# A minibinder interface on CmpD

CmpD is the ATP-binding protein of a bicarbonate transporter. The site examined here combined nonpolar side chains from helices, strands and loops with several charged and polar residues.

Target sequence: MVELELRNVSYQYEKDTFSVQELNWKLHRGEIHCWLGRSGSGKTTLLQLAAGLKQPTGGKVLHQDVPVEEPLSDIGFVFQDATLLQWKKVIDNILLPIQLKRKITEEDIAYAKALLEMLQIQHLFDRYPSTLSGGQKSRVAIARALVTRPTLLFCDEPFAALDLLTKEELQNELLYLNQSKNIAMLFVTHDVSEAAFLADQIGVMEKGAFIYRQQAPDWSNVNSHRRDTPLFRDYCMGIRQSLEETAHA

Starting minibinder, 69 residues: MIHPILKKYYEALTGKQKELFRKAQKENPEGNENLVLLAKLYRKHFERMLPLIKEYLEYFEEQQKKKKQ

This is the structural model for those sequences.
């Protein structure tokens, strides 16, 4: 099932200046895709267009075959900075997307706590964001994005500013959530290893265009241990070569 | 300058709250950006978003008092 489709999407920031131009993409339910690129590649702009946070100046975006004029209730979004509300407890931050739409129920609270447990931070439910590590803030932001039970999750550089071990733990948790909840995920990053580990398909972006597209190897035999394989290293090398060719072109 | 997505919430504020809003926008741009992002995601939910903005302004005012102590 096609969860997200971009058809000839363009976004013109100023007259004669395009952030992205005539881009096409399809993301199916339960897949993880990544748009990989350097700062200024257009990846964040395109992510916001895909989520309905910006409207394209040309083409269209579809969620489940419905043209997007504003964000659907069936999507979650994780911003680069966790954007947690400092005066609200962790549990209240997570429940915010529900609170803004309707009255919170006991089932909503139970589900929010279950998400915290899946992310191994159940003990933090009564804490405030100022007391959390960066990795813990990221996990709260992910729980918040998932509390409405979306079928589609967008992440804007979700691992930025995290140390290597924390980053790898969060990647494993996202992979688990994708597999267990059959959620389509689309994230942007500049880091090849993040893209190679998580994504079923990678679009390499430069100057507002896709310059390279790559399908992931079959990881089913190694699952979360894929990082330690020769195939993973070779896969990453191929992707890095595409980025180096773009940087020197 | 009030971001267009926030304008309807700003217009619903009292005079004192409007002053706090403008001050917070200037002095806490990260908090203002958070409000912009939330308002974009939940633009159909004016009645529930307005109390959240008021809570933010109370928090901002309280933080200003702590900085002066």
């Amino acid at each position: 099932m096609v969860e997200l489709e971009l058809r000839n999407v363009s976004y013109q920031y100023e007259k004669d200046t395009f952030s992205v131009q005539e881009l096409n993409w399809k993301l199916h339910r339960g897949e993880i895709h990544c748009w990989l690129g350097r700062s200024g590649s257009g990846k964040t702009t395109l992510l916001q267009l895909a989520a309905g946070l910006k409207q394209p100046t040309g083409g269209k975006v579809l969620h489940q075959d419905v043209p997007v004029e504003e964000p659907l209730s069936d999507i979650g979004f994780v911003f680069q900075d966790a954007t947690l509300l400092q005066w609200k407890k962790v549990i209240d931050n997570i429940l915010l997307p529900i609170q803004l739409k309707r009255k919170i129920t006991e089932e909503d609270i139970a589900y929010a706590k279950a998400l915290l447990e899946m992310l191994q931070i159940q003990h933090l439910f009564d804490r405030y964001p100022s007391t959390l590590s960066g990795g813990q803030k990221s996990r709260v932001a992910i729980a918040r994005a998932l509390v409405t039970r979306p079928t589609l999750l967008f992440c804007d550089e979700p691992f930025a500013a995290l140390d290597l071990l924390t980053k790898e733990e969060l990647q494993n948790e996202l992979l688990y959530l994708n597999q267990s909840k059959n959620i389509a995920m689309l994230f942007v990053t500049h880091d090849v290893s993040e893209a190679a580990f998580l994504a079923d398909q990678i679009g390499v972006m430069e100057k507002g265009a896709f310059i390279y597209r790559q399908q992931a190897p079959d990881w089913s035999n190694v699952n979360s241990h894929r990082r330690d394989t020769p195939l993973f290293r070779d896969y990453c090398m191929g992707i890095r070569q595409s980025l180096e060719e773009t940087a020197h072109a | 300058m009030i971001h267009p997505i926030l304008k309807k919430y700003y217009e619903a504020l009292t005079g004192k709250q409007k002053e706090l809003f403008r001050k917070a926008q200037k002095e806490n741009p990260e908090g203002n950006e958070n409000l912009v992002l939330l308002a974009k995601l939940y633009r159909k939910h004016f009645e529930r978003m307005l109390p959240l903005i008021k809570e933010y302004l109370e928090y901002f005012e309280e933080q200003q008092k702590k900085k002066k102590q």

All structures were computer models, and all effects on binding were predicted from them rather than measured.

## Helices 3 and 4 and their connecting loop

The first mutant combined L37->F, K40->R and R48->Q. In binder helix 3, L37 had rested on target F79 and K40 had grazed target L53 and P71; in helix 4, R48 had lain against target L100, K101 and R102. The mutant was predicted to be as effective a binder as the starting design. F37 kept target F79, R40 settled against L53, and Q48 retained only L100, so small gains and losses may have cancelled. The mutations were not kept.

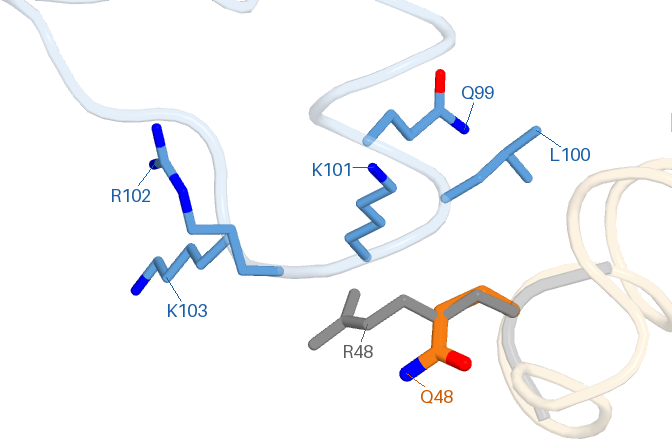
R48->Q is shown beside target L100, K101 and R102, with the old side chain gray, the new one orange and target residues blue. Dashes in these pictures mark polar contacts in a single prediction; the discussion ignores those that don't recur across predictions.

R43->Y replaced a binder loop arginine that formed a salt bridge with target E70. The binder bearing it was expected to engage CmpD about as tightly as the starting design, which stayed in place. Tyrosine found no lasting partner, suggesting that the bridge contributed little.

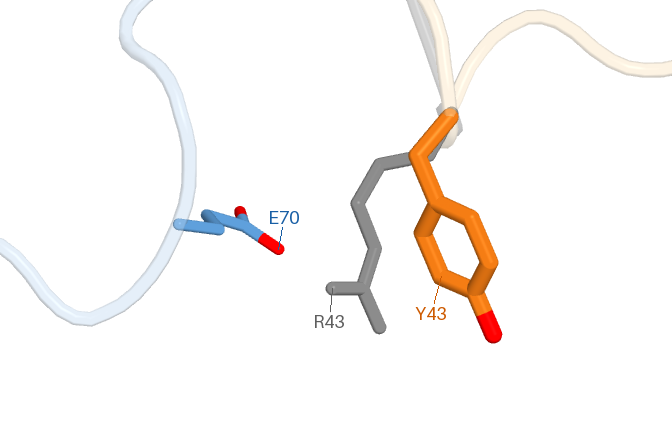
R43->Y is shown with target E70.

L52->H changed a helix 4 leucine lying against target L85, L96 and L100. The modelled interaction was essentially undisturbed, and leucine was retained. Histidine still touched target L96 and hydrogen-bonded to K88, perhaps offsetting the lost nonpolar contact.

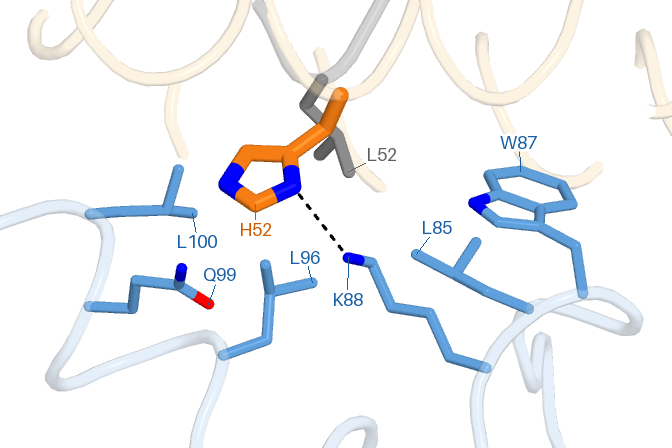
L52->H is shown among target L85, K88, L96 and L100.

## Helix 3 and the scaffold

L38->Y enlarged a helix 3 residue that touched target L96. The prediction placed it above the starting design, making it the best design so far. Tyrosine reached target L85 as well as L96, and hydrogen-bonded to R144 and the backbone of T83. It probably suited this spot because its ring could cover leucines while its hydroxyl met neighbouring polar groups.

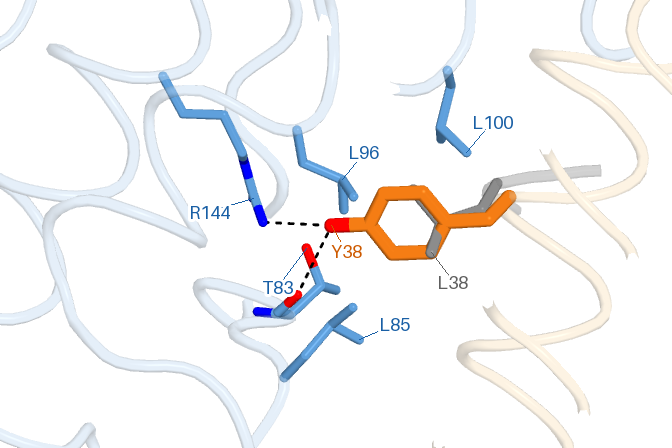
L38->Y is shown with target T83, L85, L96 and R144.

G31->A and N34->F came together in helix 3, where G31 had no regular target partner and N34 only brushed target T83 and L84. This mutant was a stronger predicted binder than the best design so far and replaced it. A31 remained out of contact, while F34 lay against target T83, L85, L96 and R144; binder Y38 lost its bond to T83. Burial of the new ring may have helped, as may alanine's preference for helices, but the two were not separated.

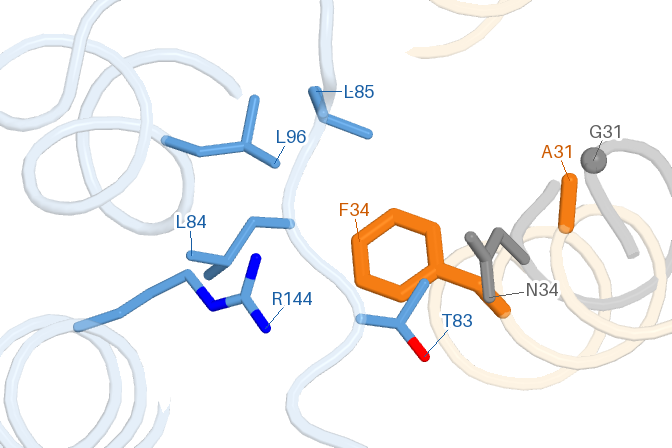
N34->F and G31->A are shown with target T83, L85, L96 and R144.

I5->T altered a helix 1 residue with no sustained target contact. The resulting binder was computed to engage CmpD about as tightly as the best design so far. Threonine made no contact either, consistent with a position outside the interface, and was not adopted.

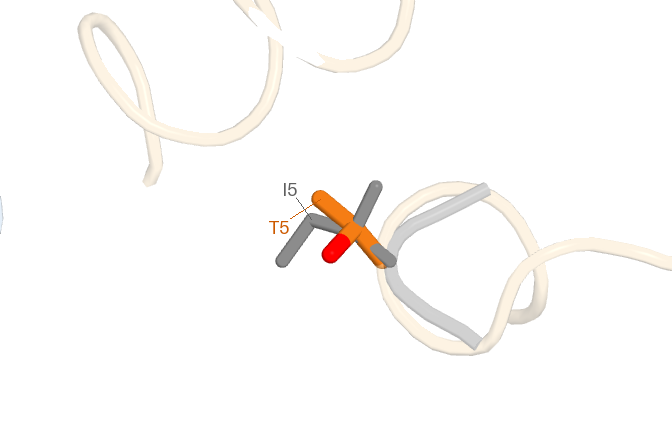
I5->T is shown with no target residue near enough to draw.

## Helix 3 and the loop beside target E70 and L100

The next mutant carried A31->V, L41->I and K44->P. Binder A31 had lacked a partner, L41 had touched target L53, and K44 had formed a salt bridge with target E70. The predicted interaction was reinforced, and all three mutations were carried forward. V31 skimmed target T83, I41 reached I75 and F77 besides L53, and P44 rested on L100. Binder K40 and H45 also gained hydrogen bonds to the backbones of target L53 and L100, respectively. A closer nonpolar fit or a stiffer loop could have helped, though no single mutation could be credited.

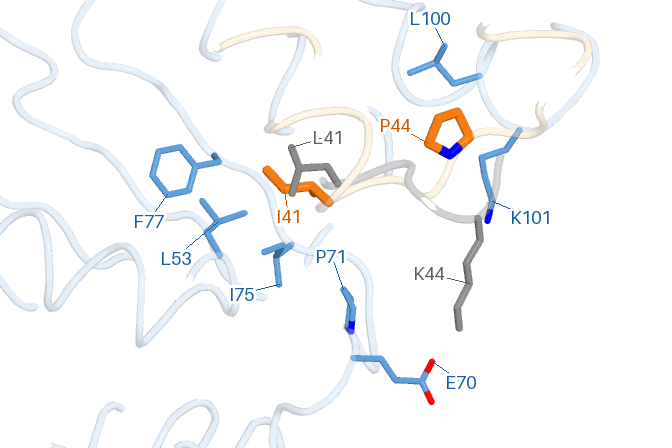
L41->I and K44->P are shown with target L53, E70, I75, F77 and L100.

R43->P and P44->K shifted the proline along the binder loop, replacing residues that contacted target E70 and L100, respectively. Scoring of the model placed this mutant below the best design so far, and it was dropped. Neither new residue held a target contact, and binder K40 lost its bond to target L53. Proline restricts the backbone, so moving it may have reshaped the loop unfavorably.

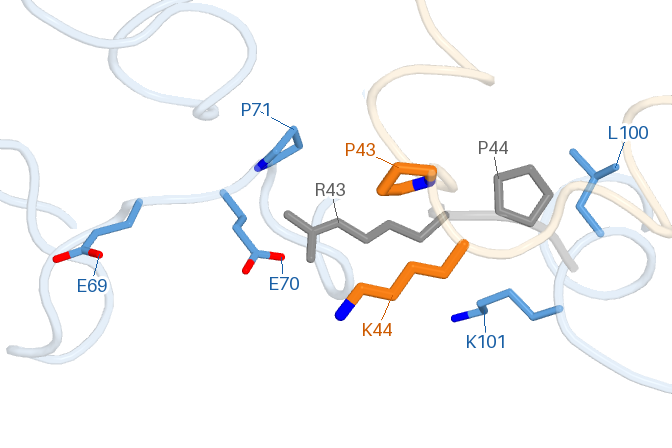
R43->P and P44->K are shown with target E70, P71, L100 and K101.

R43->N alone removed the arginine paired with target E70. The mutant was predicted to be an equally effective binder and was not kept. Asparagine merely grazed target K101, again suggesting a dispensable salt bridge.

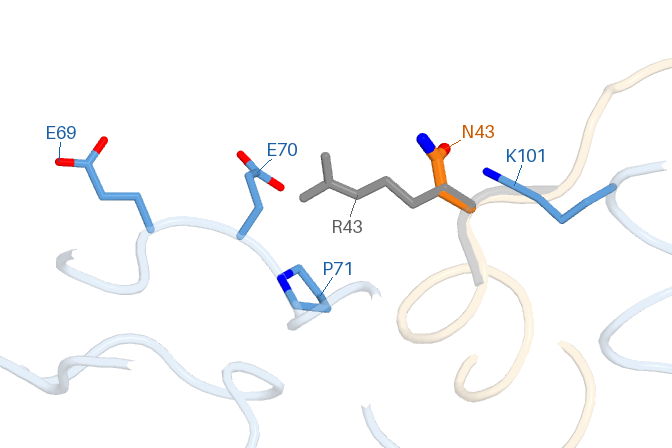
R43->N is shown near target E70, P71 and K101.

V31->Q, F34->D and R43->Y were tried together. Binder V31 had brushed target T83, F34 had contacted F79, T83, L85, L96 and R144, and R43 had paired with E70. This binder was expected to engage CmpD far less tightly than the best design so far and was discarded. D34 kept only target T83, while Q31 and Y43 made glancing contacts. Since R43->Y had been tolerated earlier, the cost of placing aspartate's charge in a largely nonpolar patch was a plausible cause, although Q31 could have contributed.

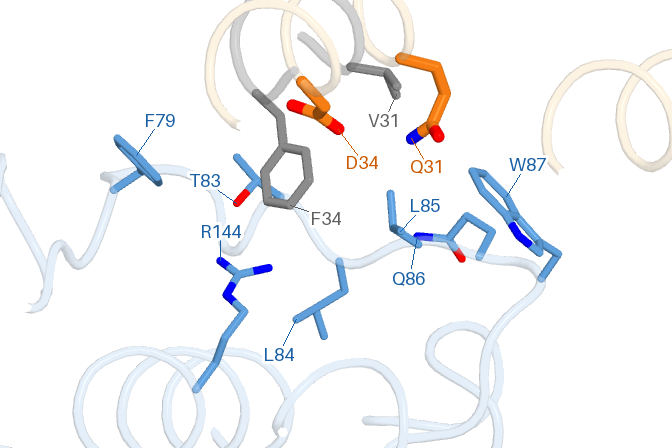
F34->D and V31->Q are shown with target F79, T83, L85, W87 and R144.

## The loop and the helix 4 contact with target W87

R43->A was paired with E55->L. Binder R43 had bridged to target E70, while E55 in helix 4 had lain against target W87, hydrogen-bonded to it and formed a salt bridge with K88. The modelled interaction was severely undermined, and the pair was rejected. A43 only skimmed target P71, and L55 scarcely reached W87. Given the tolerance at position 43, losing glutamate's polar contacts was the likelier cause.

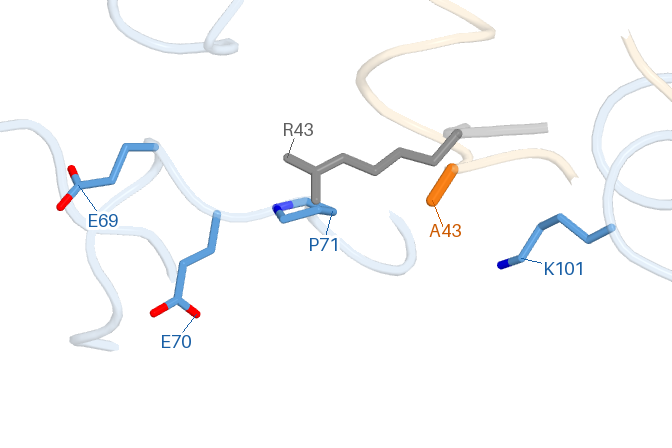
R43->A is shown with target E70, P71 and K101.

H45->R changed a binder loop residue that touched target K101 and hydrogen-bonded to the backbones of L100 and K101. The prediction put it level with the best design so far, so histidine stayed. Arginine lost the bond to target K101 but still lay against it. The backbone-to-backbone bond with L100, which needs no particular side chain, survived and may explain the tolerance.

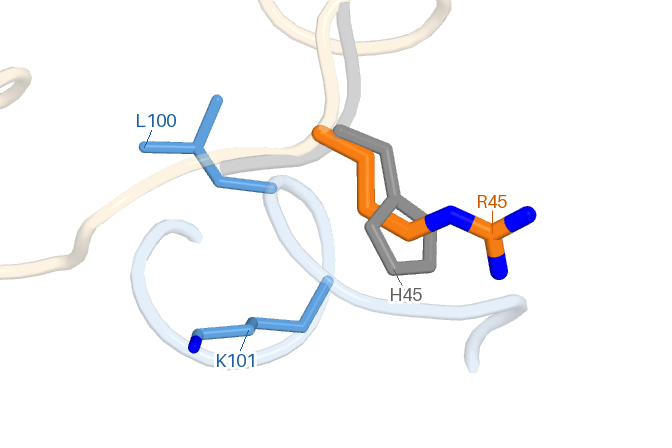
H45->R is shown beside target L100 and K101.

Another mutant combined I41->L, Y42->E and R43->K. Binder I41 had touched target L53, I75 and F77, Y42 had rested on P97, and R43 had paired with E70. It was computed to be about as effective a binder as the best design so far, which was retained. L41 exchanged target I75 for F79, E42 added a salt bridge to K101, and K43 kept the E70 bridge while bonding to the P71 backbone. Binder K40 lost its bond to target L53, possibly offsetting these additions.

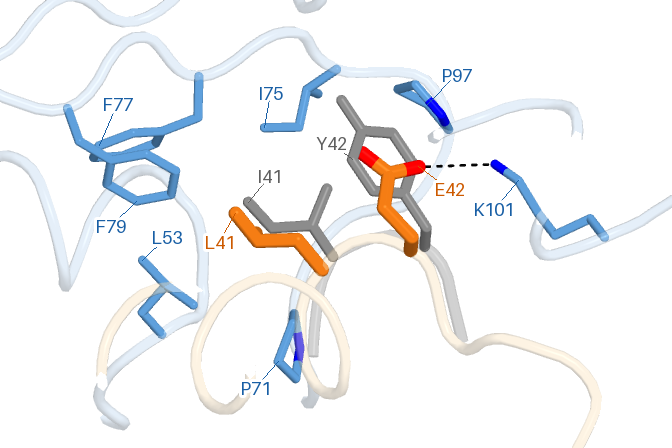
I41->L and Y42->E are shown with target L53, F77, F79, P97 and K101.

R43->D and E55->D put aspartates in place of the binder's partners for target E70 and for W87 and K88, respectively. The binder bearing them was predicted to engage CmpD far less tightly and was set aside. D43 had no lasting contact, and D55 only brushed target W87. Position 55 kept its charge, so the shorter reach probably mattered, though repulsion between binder D43 and target E70 could not be excluded.

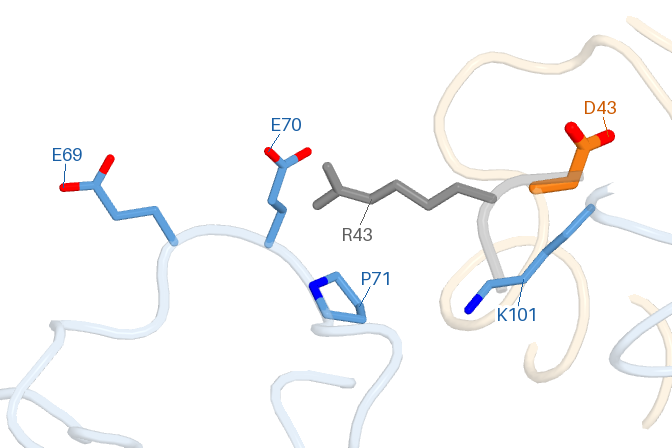
R43->D is shown near target E69, E70, P71 and K101.

Y42->K, R43->S and E55->I replaced binder residues that contacted, in turn, target P97, E70, and the W87 and K88 pair. The computed interaction was greatly weakened, and the mutant was dropped. No reliable binding arrangement emerged, so its contacts could not be read. The result fitted a need for E55 without isolating it.

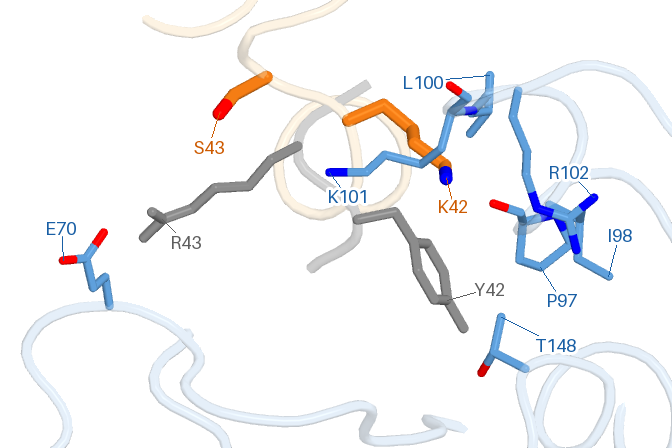
Y42->K and R43->S are overlaid on the earlier design's pose, near target E70, P97 and K101.

## The nonpolar surface around target F79, L96 and L100

F34->N and I41->L restored two starting residues. Binder F34 had covered target F79, T83, L85, L96 and R144, and I41 had touched L53, I75 and F77. Scoring predicted a binder level with the best design so far, which stood. N34 touched only target T83, and L41 traded I75 for F79. Binder Y38 regained its bond to target T83 and its contact with L85, perhaps compensating for the missing ring. Phenylalanine thus appeared dispensable in this setting.

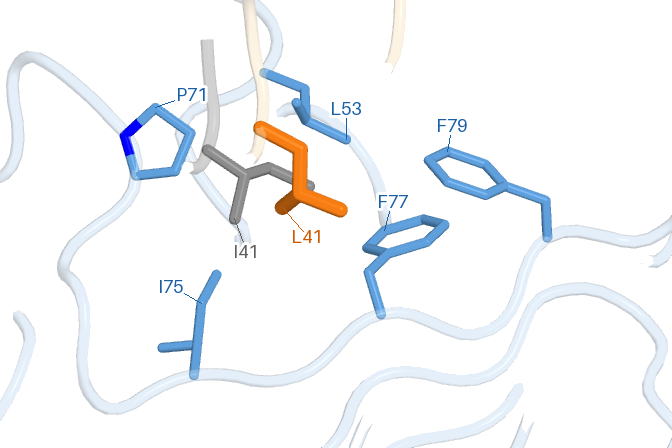
I41->L is shown with target L53, I75, F77 and F79.

P44->D removed the binder loop proline resting on target L100. The predicted interaction was largely undisturbed, and proline was kept. Aspartate found no steady partner, but binder Y38 and Y42 both picked up target L100, which may have made up the difference.

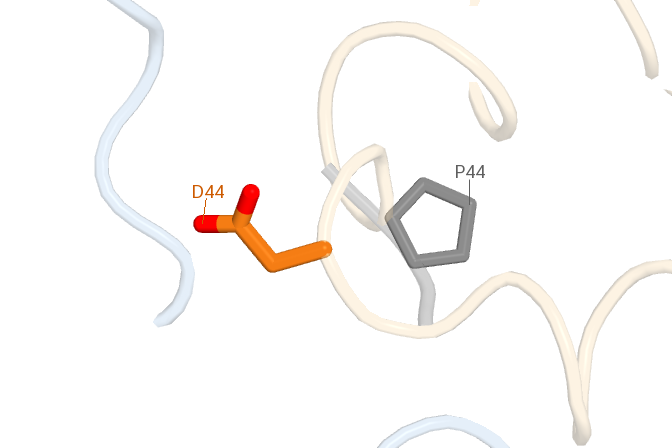
P44->D is shown with the old binder overlaid on the new pose and no target residue close enough to draw.

F34->K, L52->G and Y56->T altered both contacting helices. Binder F34 had occupied the patch around target L85 and R144, L52 had touched L96, and Y56 had leaned on W87. This mutant was a far weaker predicted binder than the best design so far and was rejected. Modelling gave no dependable placement. Lost nonpolar surface, lysine near target R144 and a helix loosened by glycine were all possible causes.

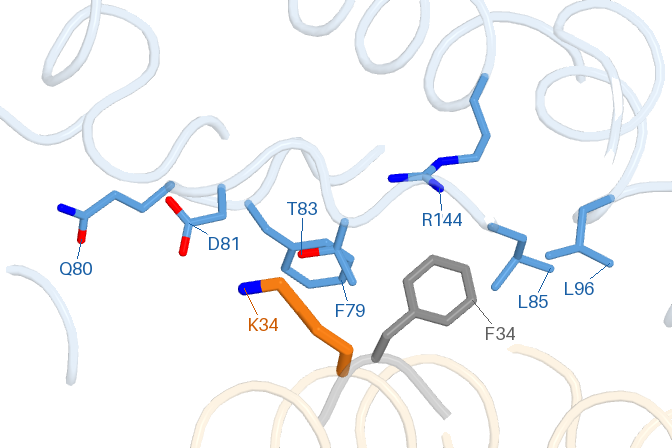
F34->K is shown among target F79, T83, L85, L96 and R144.

## The whole interface

The best design overall carried G31->V, N34->F, L38->Y, L41->I and K44->P, and was predicted to bind far better than the starting design.

Final sequence: MIHPILKKYYEALTGKQKELFRKAQKENPEVNEFLVLYAKIYRPHFERMLPLIKEYLEYFEEQQKKKKQ

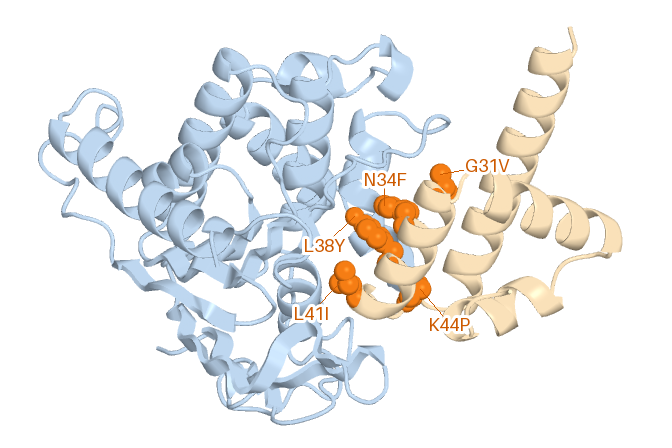
The final complex is shown with the target pale blue, the binder pale orange and side chains that differ from the start as orange spheres.

The predictions favored a largely nonpolar helix 3 face, with binder positions 34, 37, 38 and 41 covering target L53, F77, F79 and L96. Tyrosine at 38, offering a ring and a hydrogen bond to target R144, was the only gain traced to a single mutation. Position 41 accepted isoleucine or leucine, and position 34 phenylalanine or neutral asparagine, whereas both mutants with a charge at 34 fared far worse.

On helix 4, the predictions favored glutamate at binder position 55, long enough to reach target W87 and K88. Every mutant replacing it fell sharply, although each carried other mutations. Leucine or histidine served at 52, and Y56 and Y59 lay against target W87; shrinking 52 and 56 together remained suspect.

The binder loop was more permissive, tolerating several substitutions at 43 and one each at 44 and 45, and its salt bridge to target E70 appeared optional. The changes to avoid, on these predictions, were moving the proline from 44 to 43, placing a charge at 34, and making E55 shorter or nonpolar.